Variants of a minibinder against a PqqD family protein

The target was a PqqD family protein from Alphaproteobacteria.

Target sequence: MIERRGDWLSARVGDEIMMMSAEKGNYLGVNEVGARIWELIETPSDLDTVCATLQREFVIEPDICRAEVEIFLEQMEKHGAVAITRA

Starting minibinder sequence: KNNYNPSGTFFTDDPKEFLKNFLNAFAANLPNEKDKKEVKKIVKDFIKKLDEGKESVADLLKDIIEKLKKALKGDPPSLKKVLKFLKGILKLLQ

In silico complex, binder last:
């Protein structure tokens, strides 16, 4: 289960999303694909659902999609923007 | 044009680096060509002064906030979000 965390202010600029945490003094920018993942987890979602959606929208091998999404989510979790709860 | 790389996310704790990325992206995505040209000049001047280091980042932020408000008199929805971010950064620097 993947859900948003923190007090991040976000704004879409072009195809990207720019984010700021006023309390932490940190800044985060996500590229086009990262912005889509961020939108998909507006409500709590699982990894399989996110990957399936991305595979429908982008041309990518399933194993590569999952690996890249996991790396992205680990970076977001490290910076306090998402929480990952494993069943 | 196969740019599938979500791990290419940008992270920084440096407000100058973020401001450069944010303001350049804002200027490039304005729909009105006249506004885009004017805002690009404002952003370019801001970045130059930021790199010179002769003025505080806070003073530069106050200045660009006023210049953007004047340049974008139509008050587009994207302007409100930009000003919110700039004011948030200003608060952190004070």
């Amino acid at each position: 289960m993947i859900e948003r965390r923190g007090d991040w202010l976000s704004a879409r600029v072009g195809d990207e999303i720019m984010m700021m945490s006023a309390e932490k003094g940190n800044y985060l920018g996500v590229n086009e694909v990262g912005a889509r993942i961020w939108e998909l987890i507006e409500t709590p979602s699982d990894l399989d659902t996110v990957c399936a959606t991305l595979q429908r929208e982008f041309v990518i091998e399933p194993d590569i999609c999952r690996a890249e999404v996991e790396i992205f989510l680990e970076q977001m979790e490290k910076h306090g923007a998402v929480a990952i709860t494993r069943a | 044009k196969n740019n599938y790389n979500p791990s290419g996310t940008f992270f920084t704790d440096d407000p100058k680096e973020f401001l450069k990325n944010f303001l350049n992206a804002f200027a490039a995505n304005l729909p009105n060509e006249k506004d885009k040209k004017e805002v690009k000049k404002i952003v370019k001047d801001f970045i130059k002064k930021l790199d010179e280091g002769k003025e505080s980042v806070a003073d530069l932020l106050k200045d660009i906030i006023e210049k953007l408000k004047k340049a974008l008199k139509g008050d587009p929805p994207s302007l409100k979000k930009v000003l919110k971010f700039l004011k948030g950064i200003l608060k952190l620097l004070q």

Every structure and binding outcome here was computed, and none was measured in an experiment.

Relative to the starting design, the first mutant, Y4W, was predicted to bind about the same. The binder's loop tyrosine lay against target V33, F58, I60, C65 and E68. Tryptophan also reached target L54 and V69 and hydrogen-bonded to E68, while binder P6 lost target F72. The wider reach brought no clear benefit, so tyrosine stayed.

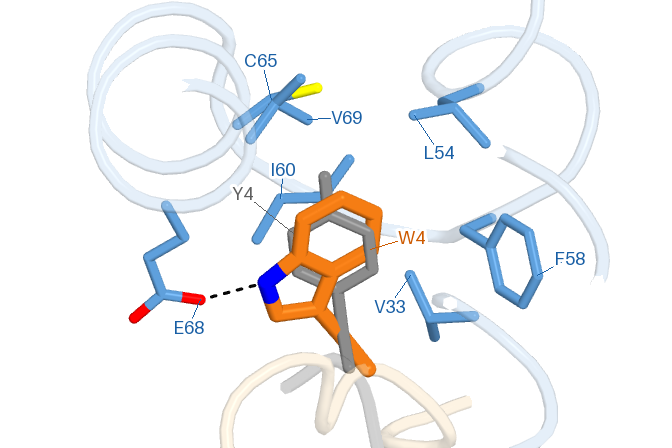
Y4W near target V33, F58 and E68, with the old side chain gray, the new one orange and target residues blue. Here and below, any dashes link polar atoms that lie close in one sampled model; the discussion ignores those that don't recur across predictions.

Next came A25E, and the predicted call was reduced binding. Alanine in the binder's first helix had rested on target V13, and with glutamate the complex could not be modelled reliably. A longer, charged side chain probably suited that hydrophobic neighbour poorly.

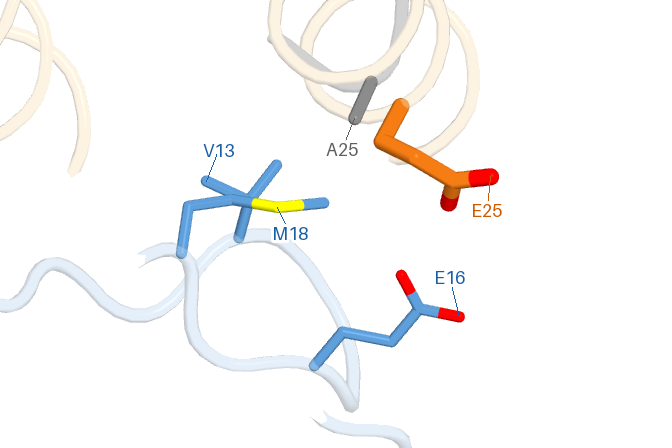
A25E with target V13, E16 and M18.

The F85I mutant was modelled as a better binder than the starting design. In the binder's fourth helix, phenylalanine had touched target L9, S10, A11, M18 and M19. Isoleucine gave up the methionines; elsewhere, binder F22 gained target A11 and binder T9 lost target V30. Perhaps the smaller side chain let the helices settle more comfortably. This became the best design so far.

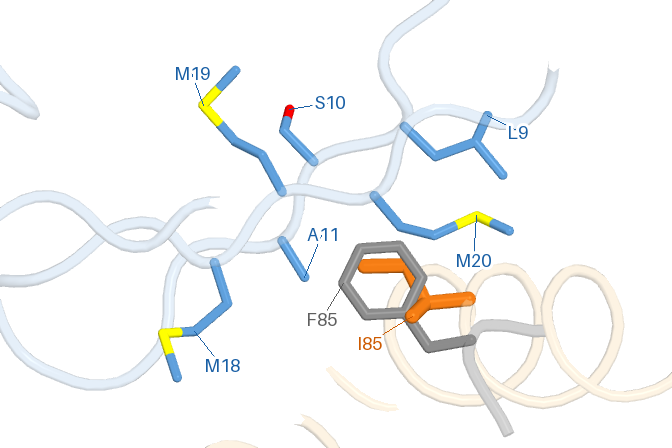
F85I beside target L9, S10, A11, M18 and M19.

Introducing F26M and I89L together gave a predicted decline in binding. Binder F26, in the first helix, had only grazed target V13, whereas I89, in the fourth, had lain on target M20 and Y27. The mutant had no dependable placement. Both replacements were hydrophobic, which suggested a problem of shape, but neither could be singled out.

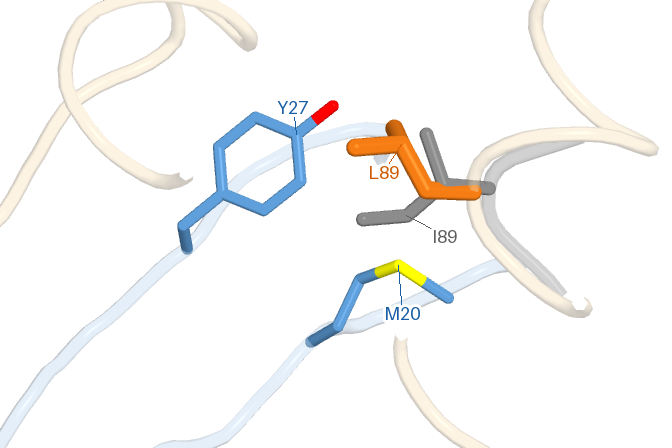
I89L with target M20 and Y27.

F18M, set against the best design so far, came out far weaker in the prediction. This ring in the binder's first helix had contacted target M18, M19 and Y27, and without it no convincing complex emerged. A flexible methionine probably could not stand in for a broad, rigid aromatic face.

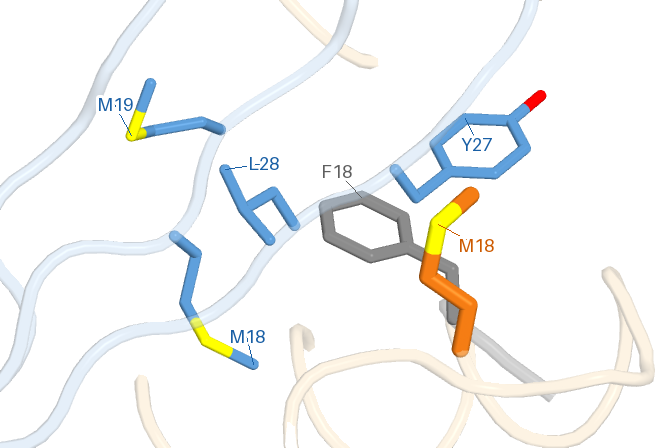
F18M laid onto the earlier design's pose, near target M18, M19 and Y27.

With T9I in place, predicted binding was stronger than for the best design so far. Threonine on the binder's strand had merely brushed target L28, G29, V30 and F72. Isoleucine nestled against F72, Q75 and M76 on a target helix, and binder G8 gained a backbone hydrogen bond with target N31. That largely nonpolar patch apparently preferred hydrocarbon to a hydroxyl, and T9I was carried forward.

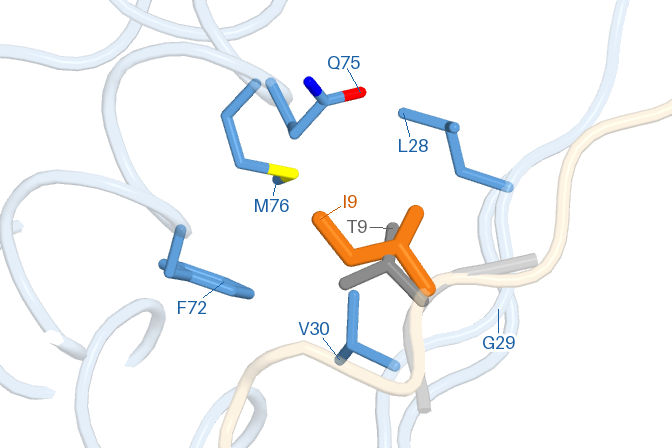
T9I among target V30, F72, Q75 and M76.

Relative to the best design so far, S7K was expected to bind the same. The binder's loop serine had been marginally in touch with target E68, and lysine was just as marginal near target N31. Its positive charge found no salt bridge, and it was not kept.

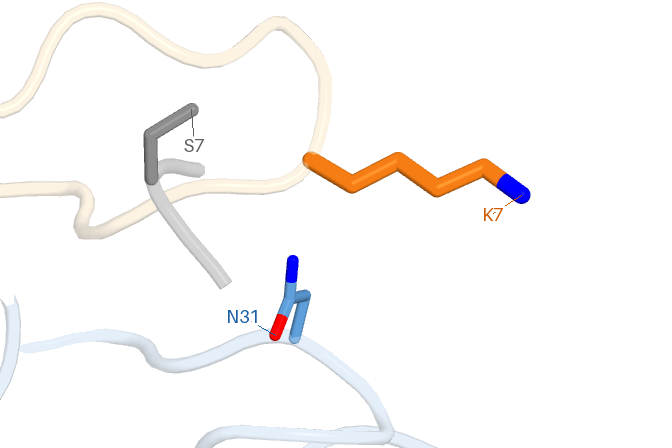
S7K near target N31, with the old binder laid onto the new pose.

For F10L with D13R, the predicted call was greatly reduced binding. Binder F10 had lain against target G29 and shared a backbone hydrogen bond with it, while loop residue D13 had skimmed target G25, N26 and Y27. The mutant could not be placed with confidence. The strand pairing may have been disturbed, though either replacement could have been responsible.

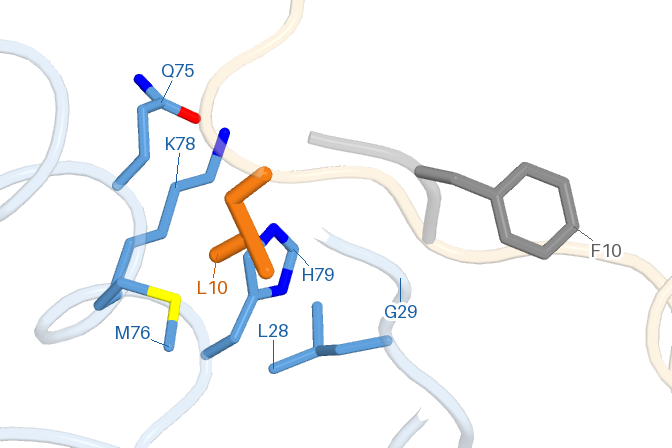
F10L laid onto the earlier design's pose, with target L28, G29, M76 and H79.

The F11A mutant was, by prediction, as good a binder as the best design so far. The phenylalanine on the binder's strand had covered target N26, L28 and H79. Alanine kept only H79, and the bond from binder G8 to target N31 disappeared. So the ring looked dispensable, but with nothing gained it stayed.

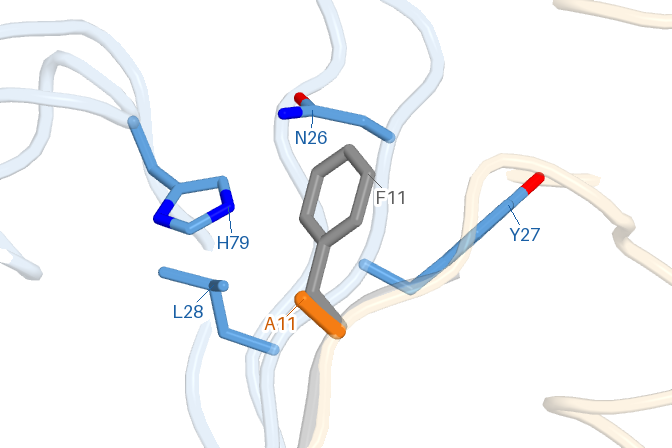
F11A with target N26, L28 and H79.

Introducing K84V produced no real shift in computed binding. Lysine in the binder's fourth helix had leaned on target L9, which the shorter valine hardly reached, and binder I85 lost target A11. Those contacts seemed to count for little here, and lysine remained.

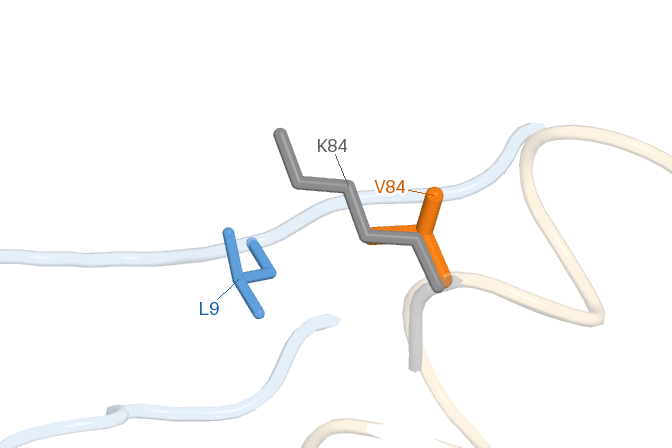
K84V beside target L9.

F22Q versus the best design so far was predicted to be far weaker. From the binder's first helix, phenylalanine had sat against target A11, V13 and M18, all nonpolar. Glutamine left no trustworthy bound structure, plausibly because its amide would have had to shed water on a patch offering few hydrogen bonds in return.

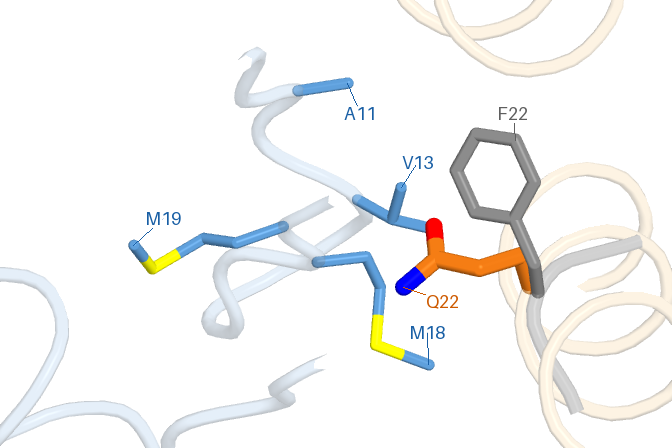
F22Q laid onto the earlier design's pose, near target A11, V13 and M18.

With I9T and K81T in place, modelled binding was weaker than for the best design so far. Binder position 9 traded target F72, Q75 and M76 for V30, and binder F10 picked up target M18. Position 81, in the binder's fourth helix, touched target A11 either way. Given the earlier T9I result, losing isoleucine was the likelier cause, although K81T was not tested alone.

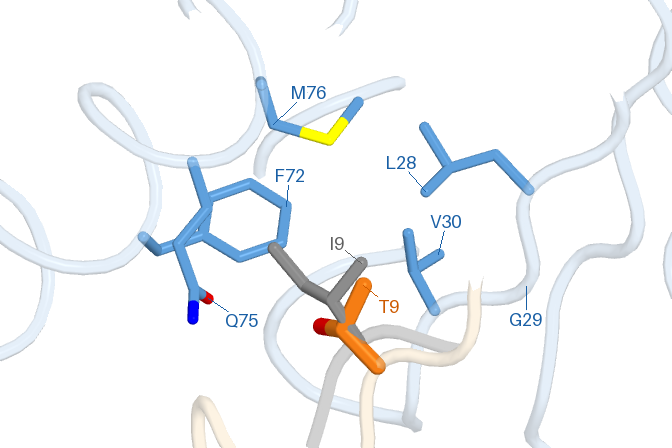
I9T with target V30, F72, Q75 and M76.

Relative to the best design so far, the mutant carrying F11N and F18W was predicted to bind far worse. Binder F11 had met target N26, L28 and H79, and binder F18 target M18 and Y27; afterwards the whole arrangement was uncertain. Since position 11 had tolerated alanine and position 18 had not tolerated methionine, suspicion fell on the bulky tryptophan.

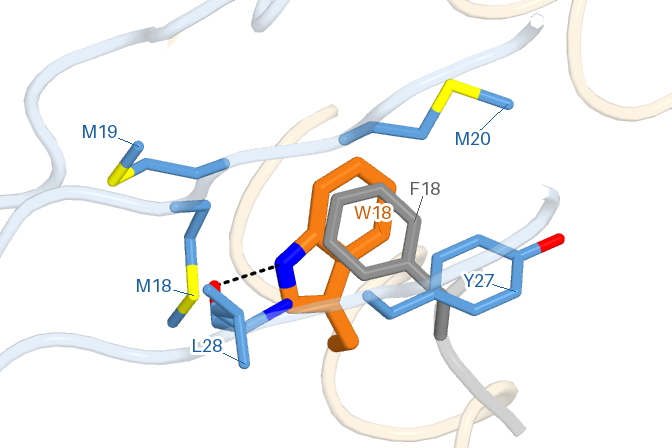
F18W among target M18, M19, M20 and Y27.

Then came S7D with N21V, and the predicted call was enhanced binding. In the binder's first helix, valine made proper contact with target M18, which asparagine had scarcely reached, and binder I85 gained target M20. The loop aspartate sat near target E68, a pairing of like charges that is normally unfavorable. Better hydrophobic contact was a plausible explanation, but the replacements were not separated, and both were carried forward.

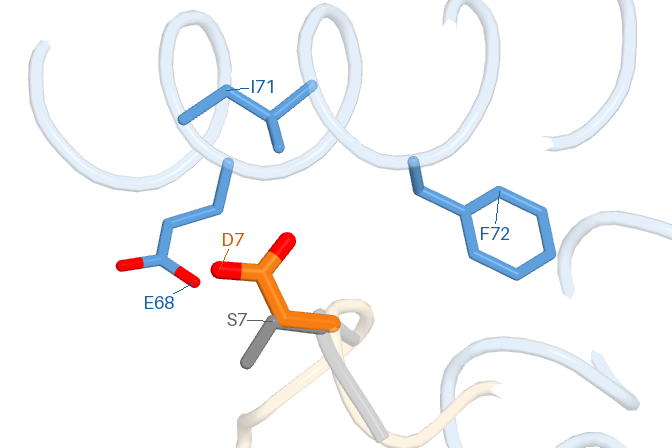
S7D near target E68, I71 and F72.

The K84A mutant was computed to be about as good a binder as this new best design. Like valine before it, alanine left the binder's fourth helix with only a faint touch on target L9 from this position. That again suggested a minor contact, and lysine was retained.

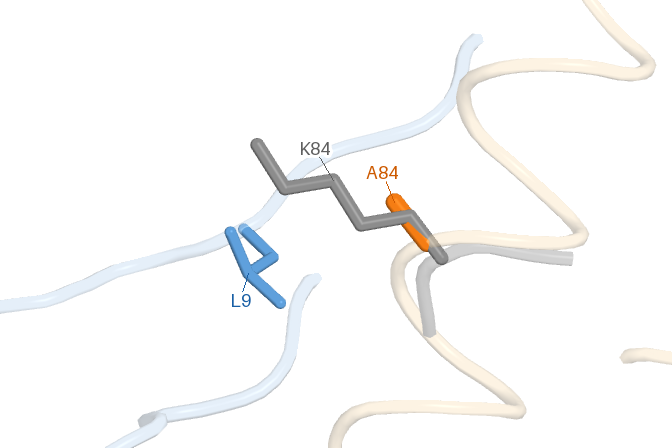
K84A beside target L9.

Introducing T12N brought a large decline in predicted binding. Threonine on the binder's strand had rested against target Y27 and hydrogen-bonded to it, backbone to backbone. Asparagine yielded no reliable complex. Beta-branched residues favor extended strands much more than asparagine does, so the side chain may have been holding the backbone in shape for that bond.

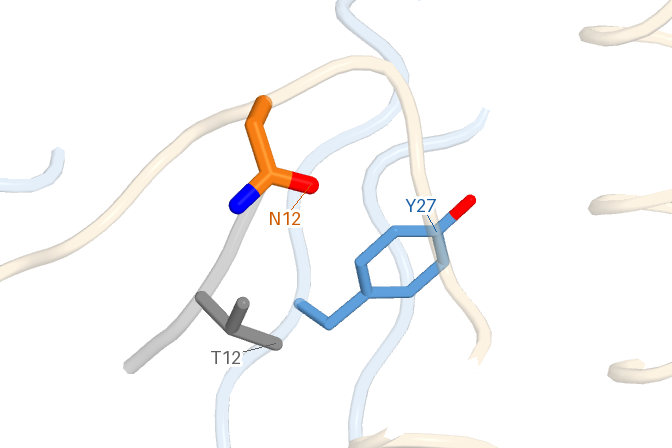
T12N laid onto the earlier design's pose, with target Y27.

K1S, compared with the best design so far, was stronger in the prediction. Neither residue at the binder's N-terminus made steady contact with the target. Meanwhile binder N5 lost its hydrogen bond to target N31, and binder P6 lost target E68. The contacts did not explain the gain, but K1S was carried forward.

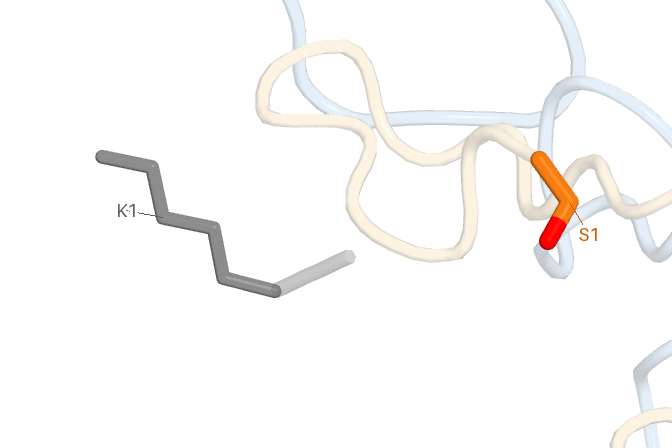
K1S, with the old binder laid onto the new pose and no target residue close enough to draw.

With F11N alone in place, predicted binding was about the same as for the best design so far. Asparagine kept target L28 and H79 and hydrogen-bonded to target N26, while binder N5 and P6 regained the contacts just lost. It was not adopted, but its harmlessness here strengthened the case against F18W in the earlier pair.

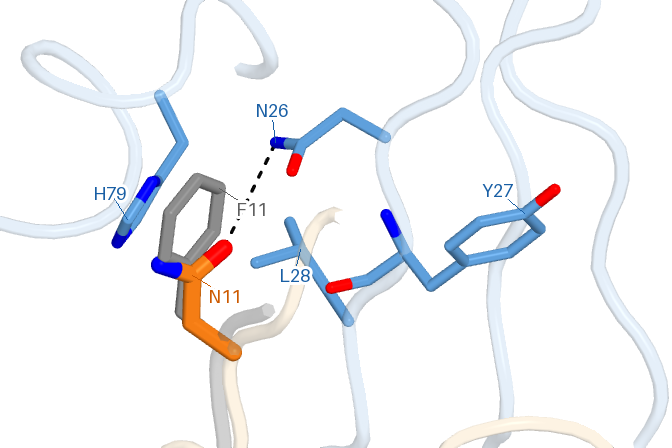
F11N with target N26, L28 and H79.

Relative to the best design so far, F11E was expected to bind about equally well. Glutamate likewise hydrogen-bonded to target N26 and lay along target L28 and H79, and binder A25 gained contact with target V13. Even a charge seemed acceptable at this strand position, though phenylalanine stayed.

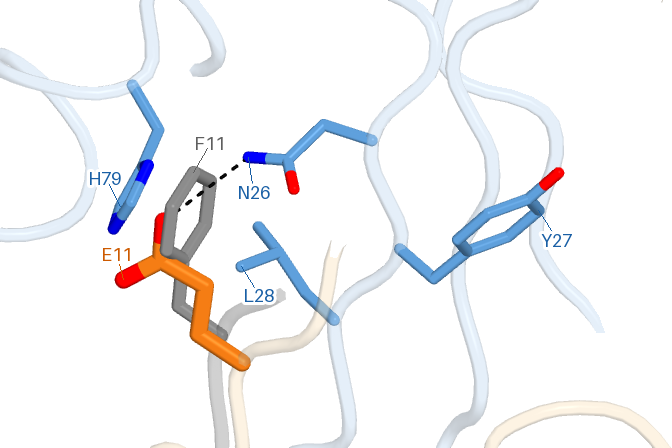
F11E with target N26, L28 and H79.

The best design overall therefore carried K1S, S7D, T9I, N21V and F85I. Its interface was modelled with confidence, and it was predicted to bind far better than the start.

Final sequence: SNNYNPDGIFFTDDPKEFLKVFLNAFAANLPNEKDKKEVKKIVKDFIKKLDEGKESVADLLKDIIEKLKKALKGDPPSLKKVLKILKGILKLLQ

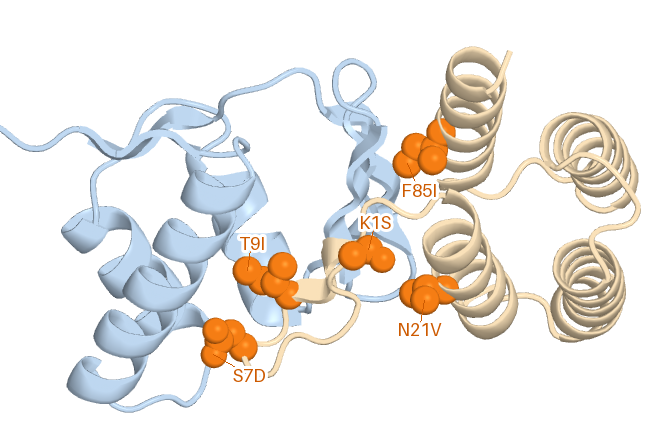
The final complex, with the target pale blue, the binder pale orange and the side chains that differ from the start as orange spheres.

So what did this target want from a binder? The predictions favored backbone pairing along its strand and the adjoining loop, with binder G8, F10 and T12 bonded to target N31, G29 and Y27. They favored threonine over asparagine at binder position 12, and a hydrophobic isoleucine at 9 to reach target F72, Q75 and M76. Beside that strand, they favored phenylalanines at binder 18 and 22, covering target A11, V13, M18 and Y27, and isoleucine over phenylalanine at binder 85, against target L9, S10, A11 and M20. Binder V21, on target M18, was favored in company with D7, and serine at position 1 for no evident reason.

Binder positions 4, 11 and 84 accepted the replacements tried without predicted gain. What the predictions argued against was glutamine at binder 22 or glutamate at 25, both facing nonpolar surface, methionine and probably tryptophan at 18, and the pairs F10L with D13R and F26M with I89L. Overall, they favored a well-kept strand pairing flanked by hydrophobic side chains of fitting shape, with no reward for size alone.